# Designing a minibinder against a YhcH/YjgK/YiaL family protein

The target is a YhcH/YjgK/YiaL family protein from the Bacteroidota/Chlorobiota group.

Target sequence: MTFLGGHDLTTLEAGRHDIDGDRLYAIVADDSARDDVNPLEAHRAYIDVQLAVTGSFPVLWRPLETCTMLRADYAADSDIILYDDMPSSLILLEPGTALVLHPNDAHAPQPPDVAVRKIVFKVSVKL

Starting binder: MSEERRERLSEFLSEEEFKRFPELSITVDGGGAISFRLPRILRAADAAREGNSEAARFLSSFLKIIEKRFGAPEEFIKLFLYLLRQARR

A model of the two together, with the target as the first chain:
Amino acid sequence: MTFLGGHDLTTLEAGRHDIDGDRLYAIVADDSARDDVNPLEAHRAYIDVQLAVTGSFPVLWRPLETCTMLRADYAADSDIILYDDMPSSLILLEPGTALVLHPNDAHAPQPPDVAVRKIVFKVSVKL
Amino acid sequence: MSEERRERLSEFLSEEEFKRFPELSITVDGGGAISFRLPRILRAADAAREGNSEAARFLSSFLKIIEKRFGAPEEFIKLFLYLLRQARR
Repeated sequence: MTFLGGHDLTTLEAGRHDIDGDRLYAIVADDSARDDVNPLEAHRAYIDVQLAVTGSFPVLWRPLETCTMLRADYAADSDIILYDDMPSSLILLEPGTALVLHPNDAHAPQPPDVAVRKIVFKVSVKL
Repeated sequence: MSEERRERLSEFLSEEEFKRFPELSITVDGGGAISFRLPRILRAADAAREGNSEAARFLSSFLKIIEKRFGAPEEFIKLFLYLLRQARR
């Protein structure tokens, strides 16, 4: 069994996988190239751990405290608030790289250039 | 690796530990976001479970960073155990 290239993780079924119910779960997704640019988003109830399994994709980033251009107000059922602010950084997630995003980290995973498998782990925040 | 990132890591890792596990270079961009190489974390976890004290100290330091920044060290342990079970297939 290999940890490199995400081969063993490519056999997971797409969709939600509970690890510890709502305290810890994974969303397995396959994404493809698109022309769209995703806006910055932030979460309040969860920490994201975003993992590239196959392929690479960029994640735009900006400190939430600096976001002023509200696009869509917080919706509790999706745990998402959206902003139109320009990103301050870009982080390229290559296969095997995980990025941990706190609720104070506004971020925007972007469509890849080529098809990717990615996993987003949702880690519940204890407020 | 930027000087800012090195300074933050030095709270939890010696220079020799850092050189031994270069794939665990933590990237912090201004707010607290952290990136890391997952395969190297999982190898360190396997080594620690087999009694490697250096790997155990490294993981403890990494989990202290997680606790300080995110407050969820137990959930990250569950995450790594889940991934180790998937990787054995």

Every structure and binding outcome here is a computational prediction, not a measurement.

## The strand edge and the helices

The first design changes the binder by Asp29Tyr + Gly30Gln + Leu38Ile. Asp29 rests on target Trp61, Gly30 grazes it, and Leu38 meets target Leu51. Binding is predicted to be about unchanged, so the starting binder remains the current lead. Tyr29 reaches target Ile91 and Leu99, Gln30 takes over Trp61, and Ile38 moves to Phe3 and Ala98, apparently an even trade.

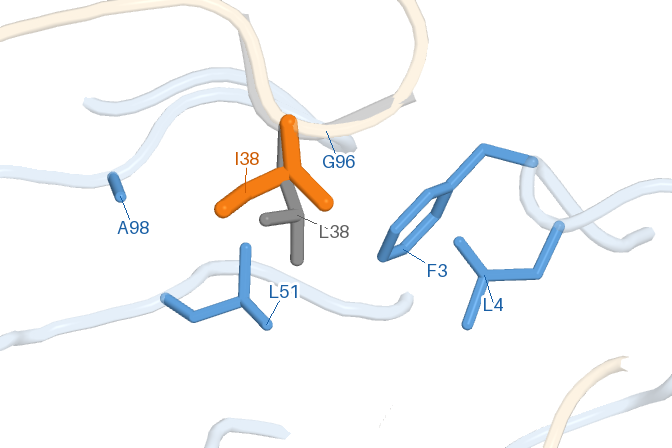
Leu38Ile near target Phe3, Leu51 and Ala98, with the old side chain gray, the new one orange and target residues blue. In every panel, a dashed line is a polar contact in that particular model; the text counts only contacts that most of the models share.

Arg43Pro + Phe70Gln + Leu79Phe + Arg88Tyr replaces two arginines without steady contacts, plus Phe70, on target Ile47, Val100 and His102, and Leu79, on target Val49 and Phe121. Predicted affinity drops sharply. No reliable complex emerges; a helical proline, lost hydrophobic packing or crowding could each be responsible.

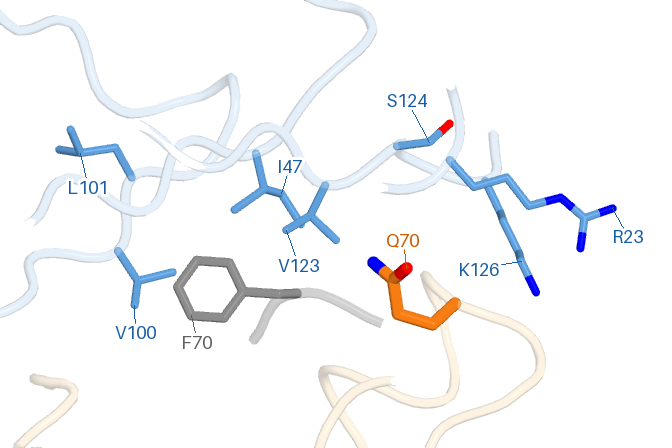
Phe70Gln, overlaid on the earlier pose, near target Ile47 and Val100.

Next comes Phe70Leu + Lys78Arg + Tyr82Phe + Arg89Tyr. Besides Phe70's patch, this involves Lys78's salt bridge to target Asp20 and Tyr82's packing on target Ile19 and Phe121; Arg89 is free. The current lead is predicted to remain the better binder. All three engaged positions keep their partners, so the contacts don't explain the decline.

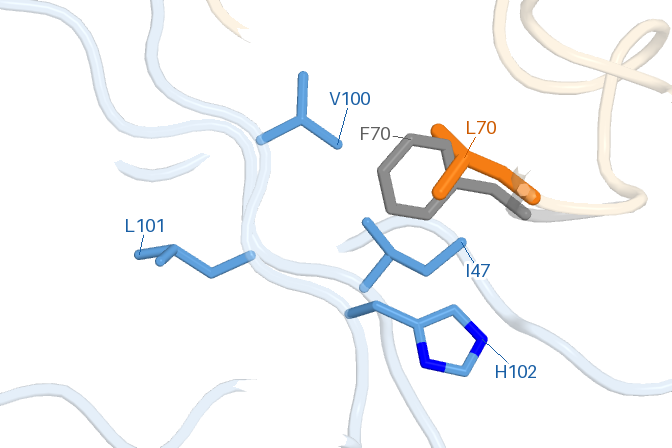
Phe70Leu beside target Ile47, Val100 and His102.

In Phe36Leu + Ala72Arg + Glu74Gln + Glu75Leu, Phe36 starts on target Ala98 and Val100. Glu75 lies against target Val123, Ala72 brushes it, and Glu74 has no steady partner. Modelled binding improves greatly, and this becomes the current lead. Arg72 hydrogen-bonds to the backbone of target Ser124 and Lys126, Leu75 packs on Arg23 and Val123, and Leu36 keeps Val100. New hydrogen bonds and a nonpolar neighbor for Val123 plausibly help, though no substitution is tested alone.

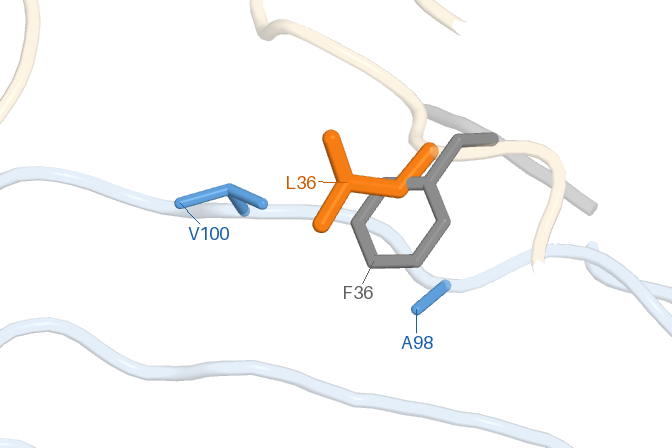
Phe36Leu beside target Ala98 and Val100.

Ala33His + Leu38Ile + Arg85Asp alters Ala33, on target Trp61, Leu38, now on target Gly96 and Ala98, and the unengaged Arg85. Predicted affinity is lower than the current lead's. His33 adds target Ile91 and Leu99, and Ile38 adds Leu51, while binder Thr27 loses Ile91. These contacts offer no clear cause.

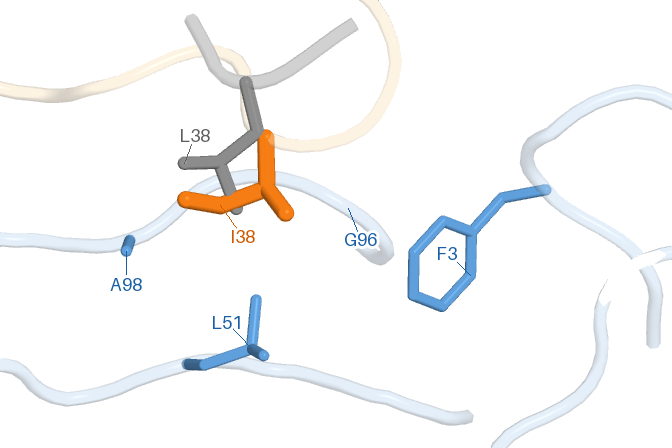
Leu38Ile among target Phe3, Leu51, Gly96 and Ala98.

Gly30Gln + Leu79Ile + Tyr82Trp changes a free loop glycine and two helix residues: Leu79 touches target Leu24, Val49 and Phe121, and Tyr82 touches target Ile19 and Phe121. The computed interface is better, making this the current lead. Gln30 stays free and Ile79 keeps the same partners, while Trp82 extends to target Leu12 and His17. Its larger ring probably covers this largely hydrophobic patch more fully.

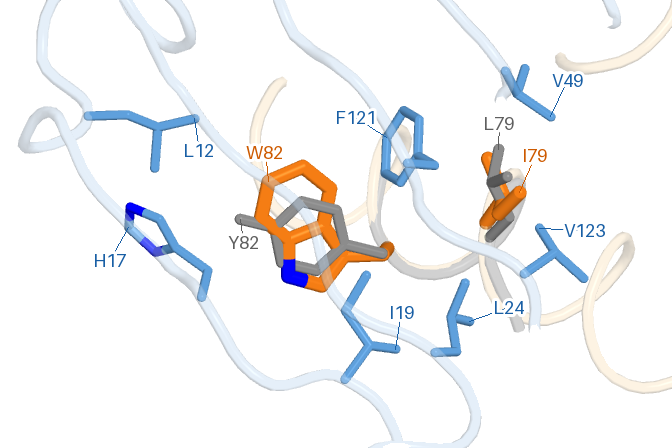
Tyr82Trp and Leu79Ile against target Leu12, His17, Ile19, Val49 and Phe121.

## Contacts at the target's two ends

Leu38His + Arg72Phe + Trp82Leu + Ala87Asn spans the interface. Leu38 and Ala87 touch target Phe3 and Leu4 respectively, Arg72 bonds to the target's C-terminal backbone, and Trp82 covers its newly enlarged patch. Binding is predicted to be severely impaired. The complex cannot be placed with confidence, perhaps because phenylalanine lacks arginine's hydrogen-bond donors and leucine lacks tryptophan's reach.

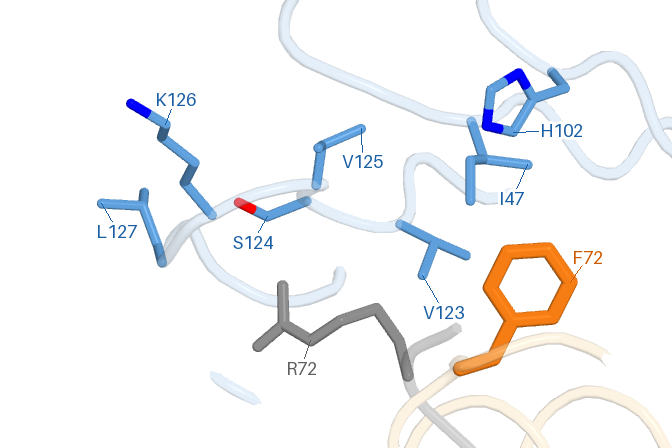
Arg72Phe, overlaid on the earlier pose, beside target Val123 through Leu127.

With Leu36Glu + Ile79Val + Ala87Ile + Arg88Gln, the affected contacts are Leu36 on target Val100, Ile79 on target Leu24, Val49 and Phe121, Ala87 on target Leu4, and Arg88 grazing target Asp8. Expected affinity falls steeply. The binder shifts: Ile87 gains target Phe3 and Leu9, but Glu36 loses Val100 and Val79 loses Val49. Extra packing at the rim seemingly cannot replace central packing.

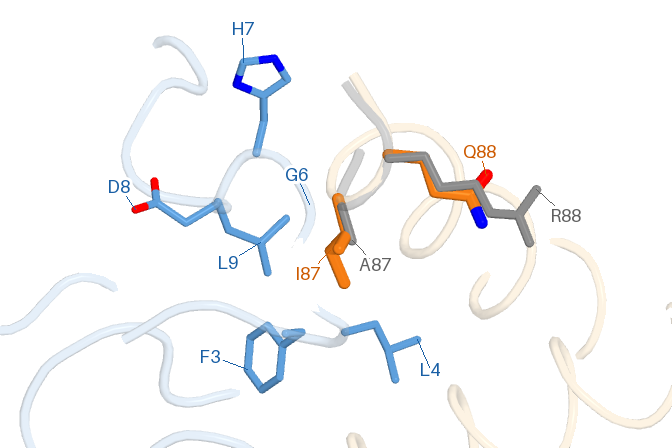
Ala87Ile and Arg88Gln near target Phe3, Leu4, Asp8 and Leu9.

Asp29Val + Ala33His + Leu38Ile + Arg72Gln replaces Asp29, now hydrogen-bonded to target Ser89, along with Ala33 on target Trp61, Leu38 on target Phe3 and Arg72 on the target's tail. The current lead is predicted to bind far better. Val29 loses the hydrogen bond and Ile38 leaves Phe3. Gln72 still bonds to the backbone but stops packing on target Val125. These losses may outweigh His33's wider reach.

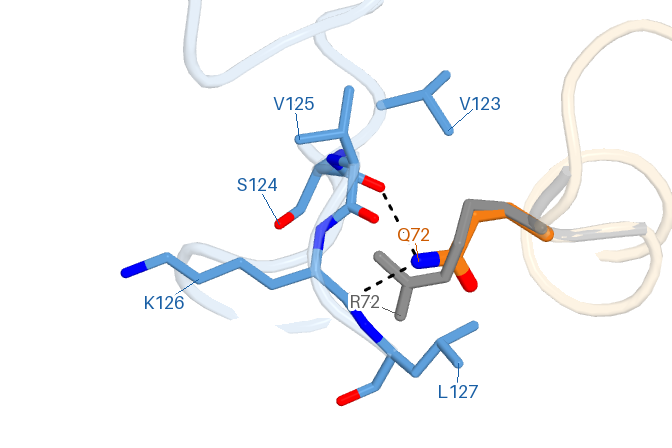
Arg72Gln beside target Val123 through Leu127.

Leu36Glu + Leu38Val + Leu42Lys + Lys78Glu changes three leucines that together cover target Val100, Phe3 and Leu4, and the lysine paired with target Asp20. Modelled binding is badly compromised. No dependable pose results, probably because charges land on hydrophobic surfaces and Glu78 would repel Asp20.

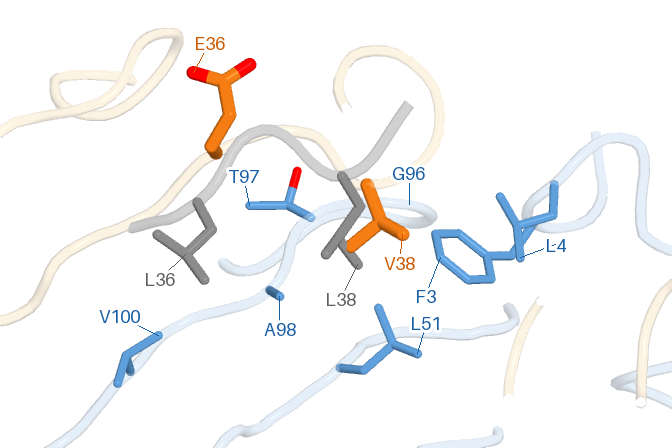
Leu38Val and Leu36Glu near target Phe3, Ala98 and Val100.

In Pro39Gly + Arg40Gln + Gln86Glu, Pro39 sits on target Phe3 and Gly96, Arg40 has no steady contact, and Gln86 lies on target Leu9 and Leu12. Predicted affinity is much lower. Gly39 makes only glancing contact and Glu86 loses Leu9. Glycine may loosen the helix, and a charge probably suits those leucines poorly.

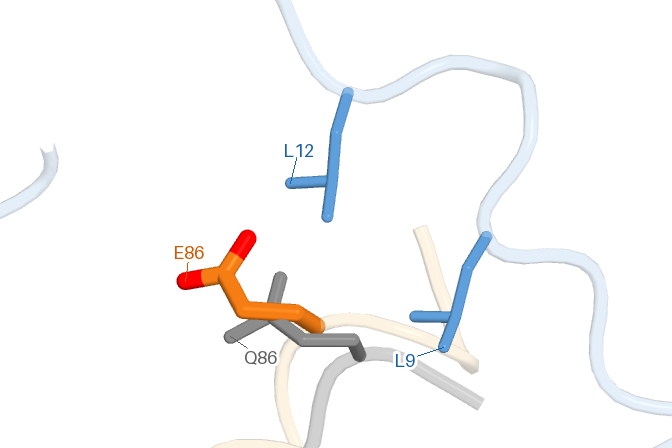
Gln86Glu beside target Leu9 and Leu12.

## The turn by target Trp61 and the hydrophobic face

Gly31Asp + Leu38Ile + Gln86Glu alters Gly31, which skims target Trp61, together with Leu38 on target Phe3 and Gln86 on target Leu9 and Leu12. The computed interface is far worse. Asp31 finds no partner, Ile38 trades Phe3 for target Leu51, and Glu86 again loses Leu9. That repeat casts suspicion on Glu86 without isolating it.

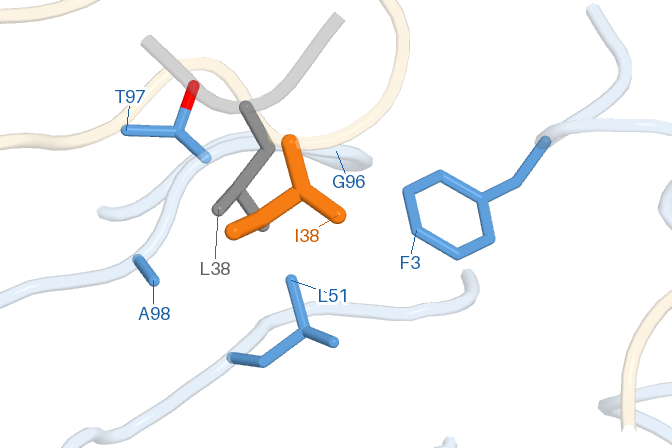
Leu38Ile near target Phe3, Leu51 and Ala98.

Gly31Asp + Ala33His + Lys68Arg changes two small residues beside target Trp61 and an unengaged lysine. Binding is predicted to be strongly impaired. Asp31 packs on Trp61 and His33 hydrogen-bonds to target Ser89, yet binder Arg72 loses its packing on target Val123 and Val125. A bulkier turn may disturb how the far side sits.

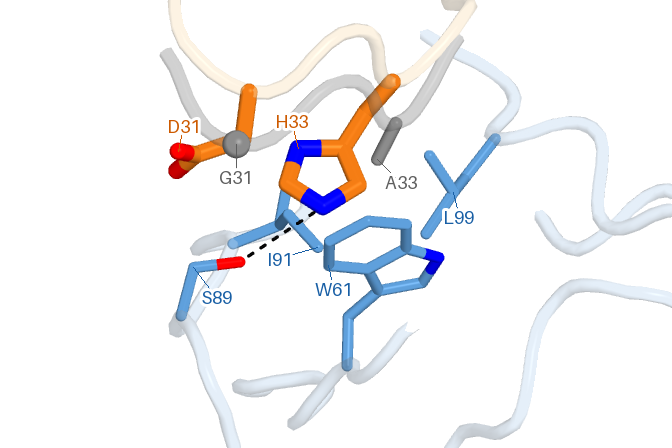
Ala33His and Gly31Asp near target Trp61, Ser89 and Ile91.

Ser35Met + Leu36Thr + Ile79Trp + Trp82Leu involves Ser35, lightly touching the target strand, Leu36 on target Val100, and the two helix residues sharing target Phe121. Expected affinity plunges. The model settles on no convincing arrangement. Tryptophan may be too large at 79, while leucine would leave part of the patch at 82 uncovered.

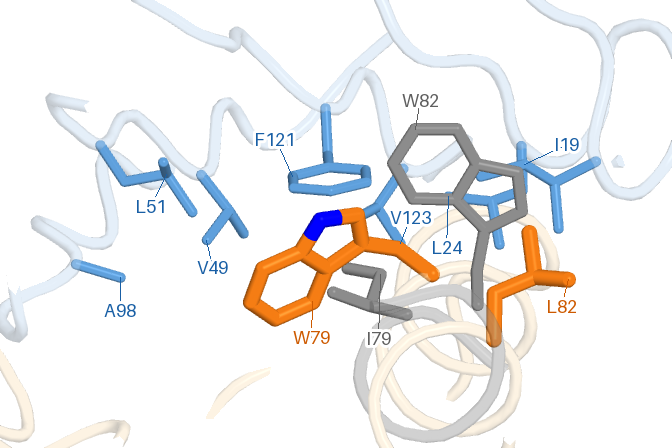
Ile79Trp and Trp82Leu, overlaid on the earlier pose, near target Ile19, Val49 and Phe121.

Ala33Val + Ser35Val + Leu36Phe + Leu42Ala changes three strand residues facing target Trp61 and Thr97 through Val100, plus Leu42 on target Phe3 and Leu4. The current lead stays far ahead in predicted binding. Val33 and Phe36 add contacts, but Ala42 touches nothing steadily and binder Leu38 also leaves Phe3. Uncovering the target's N-terminal segment is a likely cost.

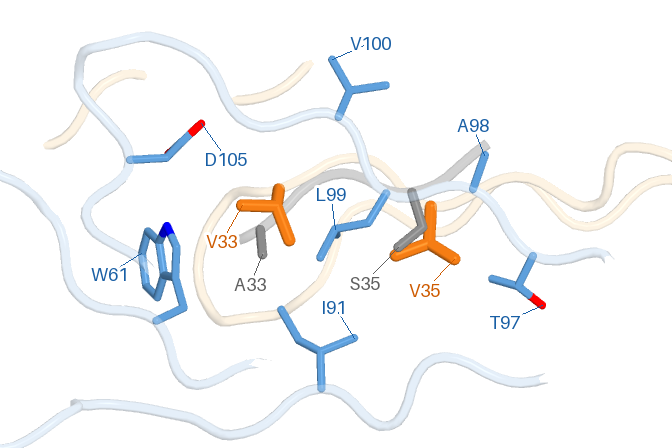
Ala33Val and Ser35Val near target Trp61, Ile91 and Leu99.

Lys78Gly + Leu83Arg + Arg88Lys + Arg89Asp replaces the partner of target Asp20, a leucine on target Phe121, and two arginines skimming target Asp8. Modelled binding deteriorates greatly. No trustworthy complex forms; glycine removes the salt bridge, and Arg83 probably forces a charge into hydrophobic surroundings.

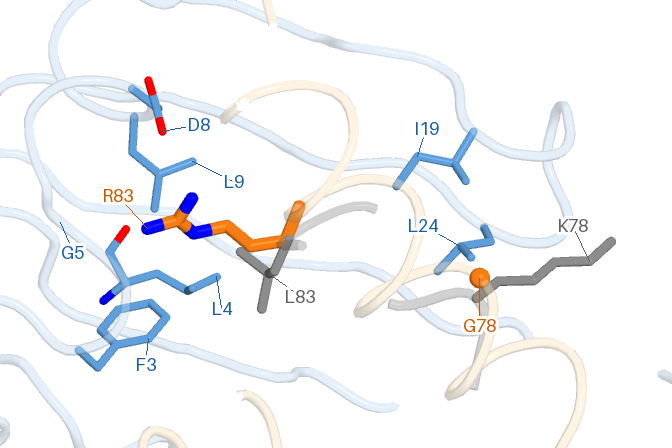
Leu83Arg and Lys78Gly near target Leu4, Leu9, Ile19 and Leu24.

In Gly32Arg + Phe70His + Arg72Gln + Leu83Arg, Gly32 grazes target Trp61, Phe70 rests on target Val100 and His102, Arg72 holds the target's tail, and Leu83 meets target Phe121. Predicted affinity is far lower. The pose is again uncertain, consistent with polar side chains suiting 70 and 83 poorly.

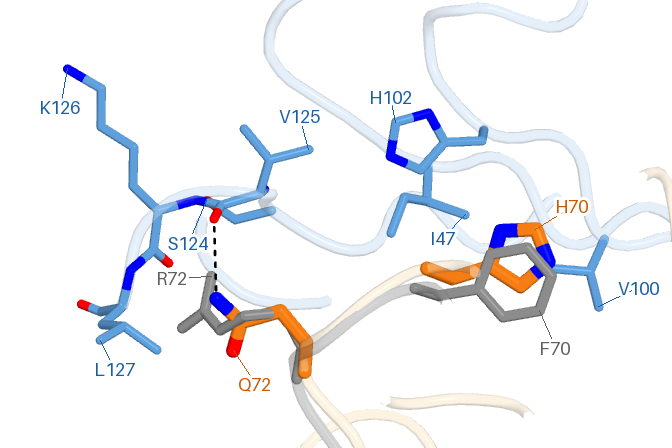
Arg72Gln and Phe70His near target Val100, His102 and Ser124 through Leu127.

Asp29Tyr + Gly31Asp + Leu36Phe + Arg72Ala changes residues touching target Ser89, Trp61, Val100 and the tail, respectively. The computed interface is much worse. Tyr29 packs on target Trp61 and Ile91, and Phe36 regains Ala98, but Ala72 merely brushes Val123. Losing arginine's backbone hydrogen bonds is a plausible cause.

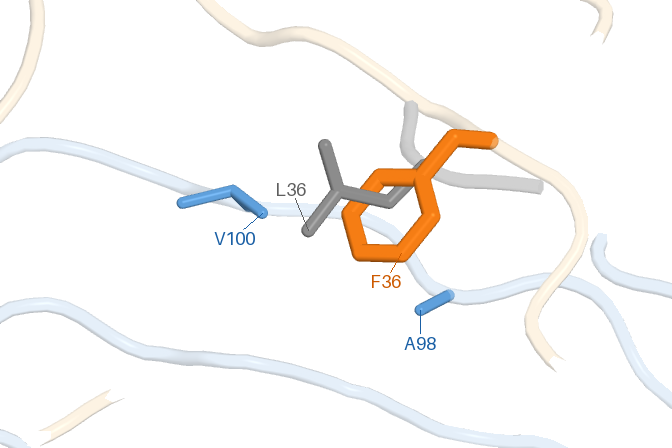
Leu36Phe beside target Ala98 and Val100.

## What this target wants

The best design carries Gly30Gln + Phe36Leu + Ala72Arg + Glu74Gln + Glu75Leu + Leu79Ile + Tyr82Trp. It is predicted to bind far better than the start, with a confidently modelled interface.

Final binder: MSEERRERLSEFLSEEEFKRFPELSITVDQGGAISLRLPRILRAADAAREGNSEAARFLSSFLKIIEKRFGRPQLFIKIFLWLLRQARR

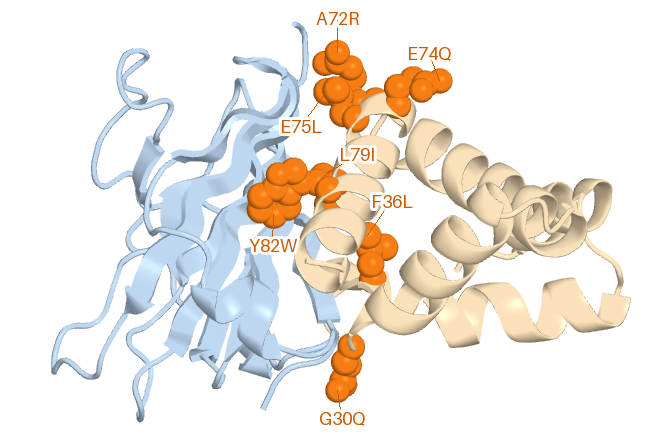
The final complex, target pale blue and binder pale orange, with substituted side chains as orange spheres.

The predictions favor a binder whose residues 34, 36 and 38 pair backbone to backbone with target Val100, Ala98 and Gly96. Hydrophobic side chains surround this pairing: binder Leu36 and Phe70 on target Val100, and binder Leu38, Pro39 and Leu42 on target Phe3.

Along the binder's last helix, they favor Leu75, Phe76, a medium-sized Ile79, a broad Trp82 and Leu83, together covering target Val123, Val49, Phe121 and Ile19. Binder Lys78 supplies a positive charge for target Asp20, and Arg72 offers long-reaching hydrogen-bond donors to the target's C-terminal backbone.

Since substitutions came in groups, the warnings are inferences. The predictions argue against charges at binder positions 36, 42, 83 and 86, smaller residues at 42, 72 and 82, and added bulk at 31 to 33, where extra contacts never accompany better predicted binding.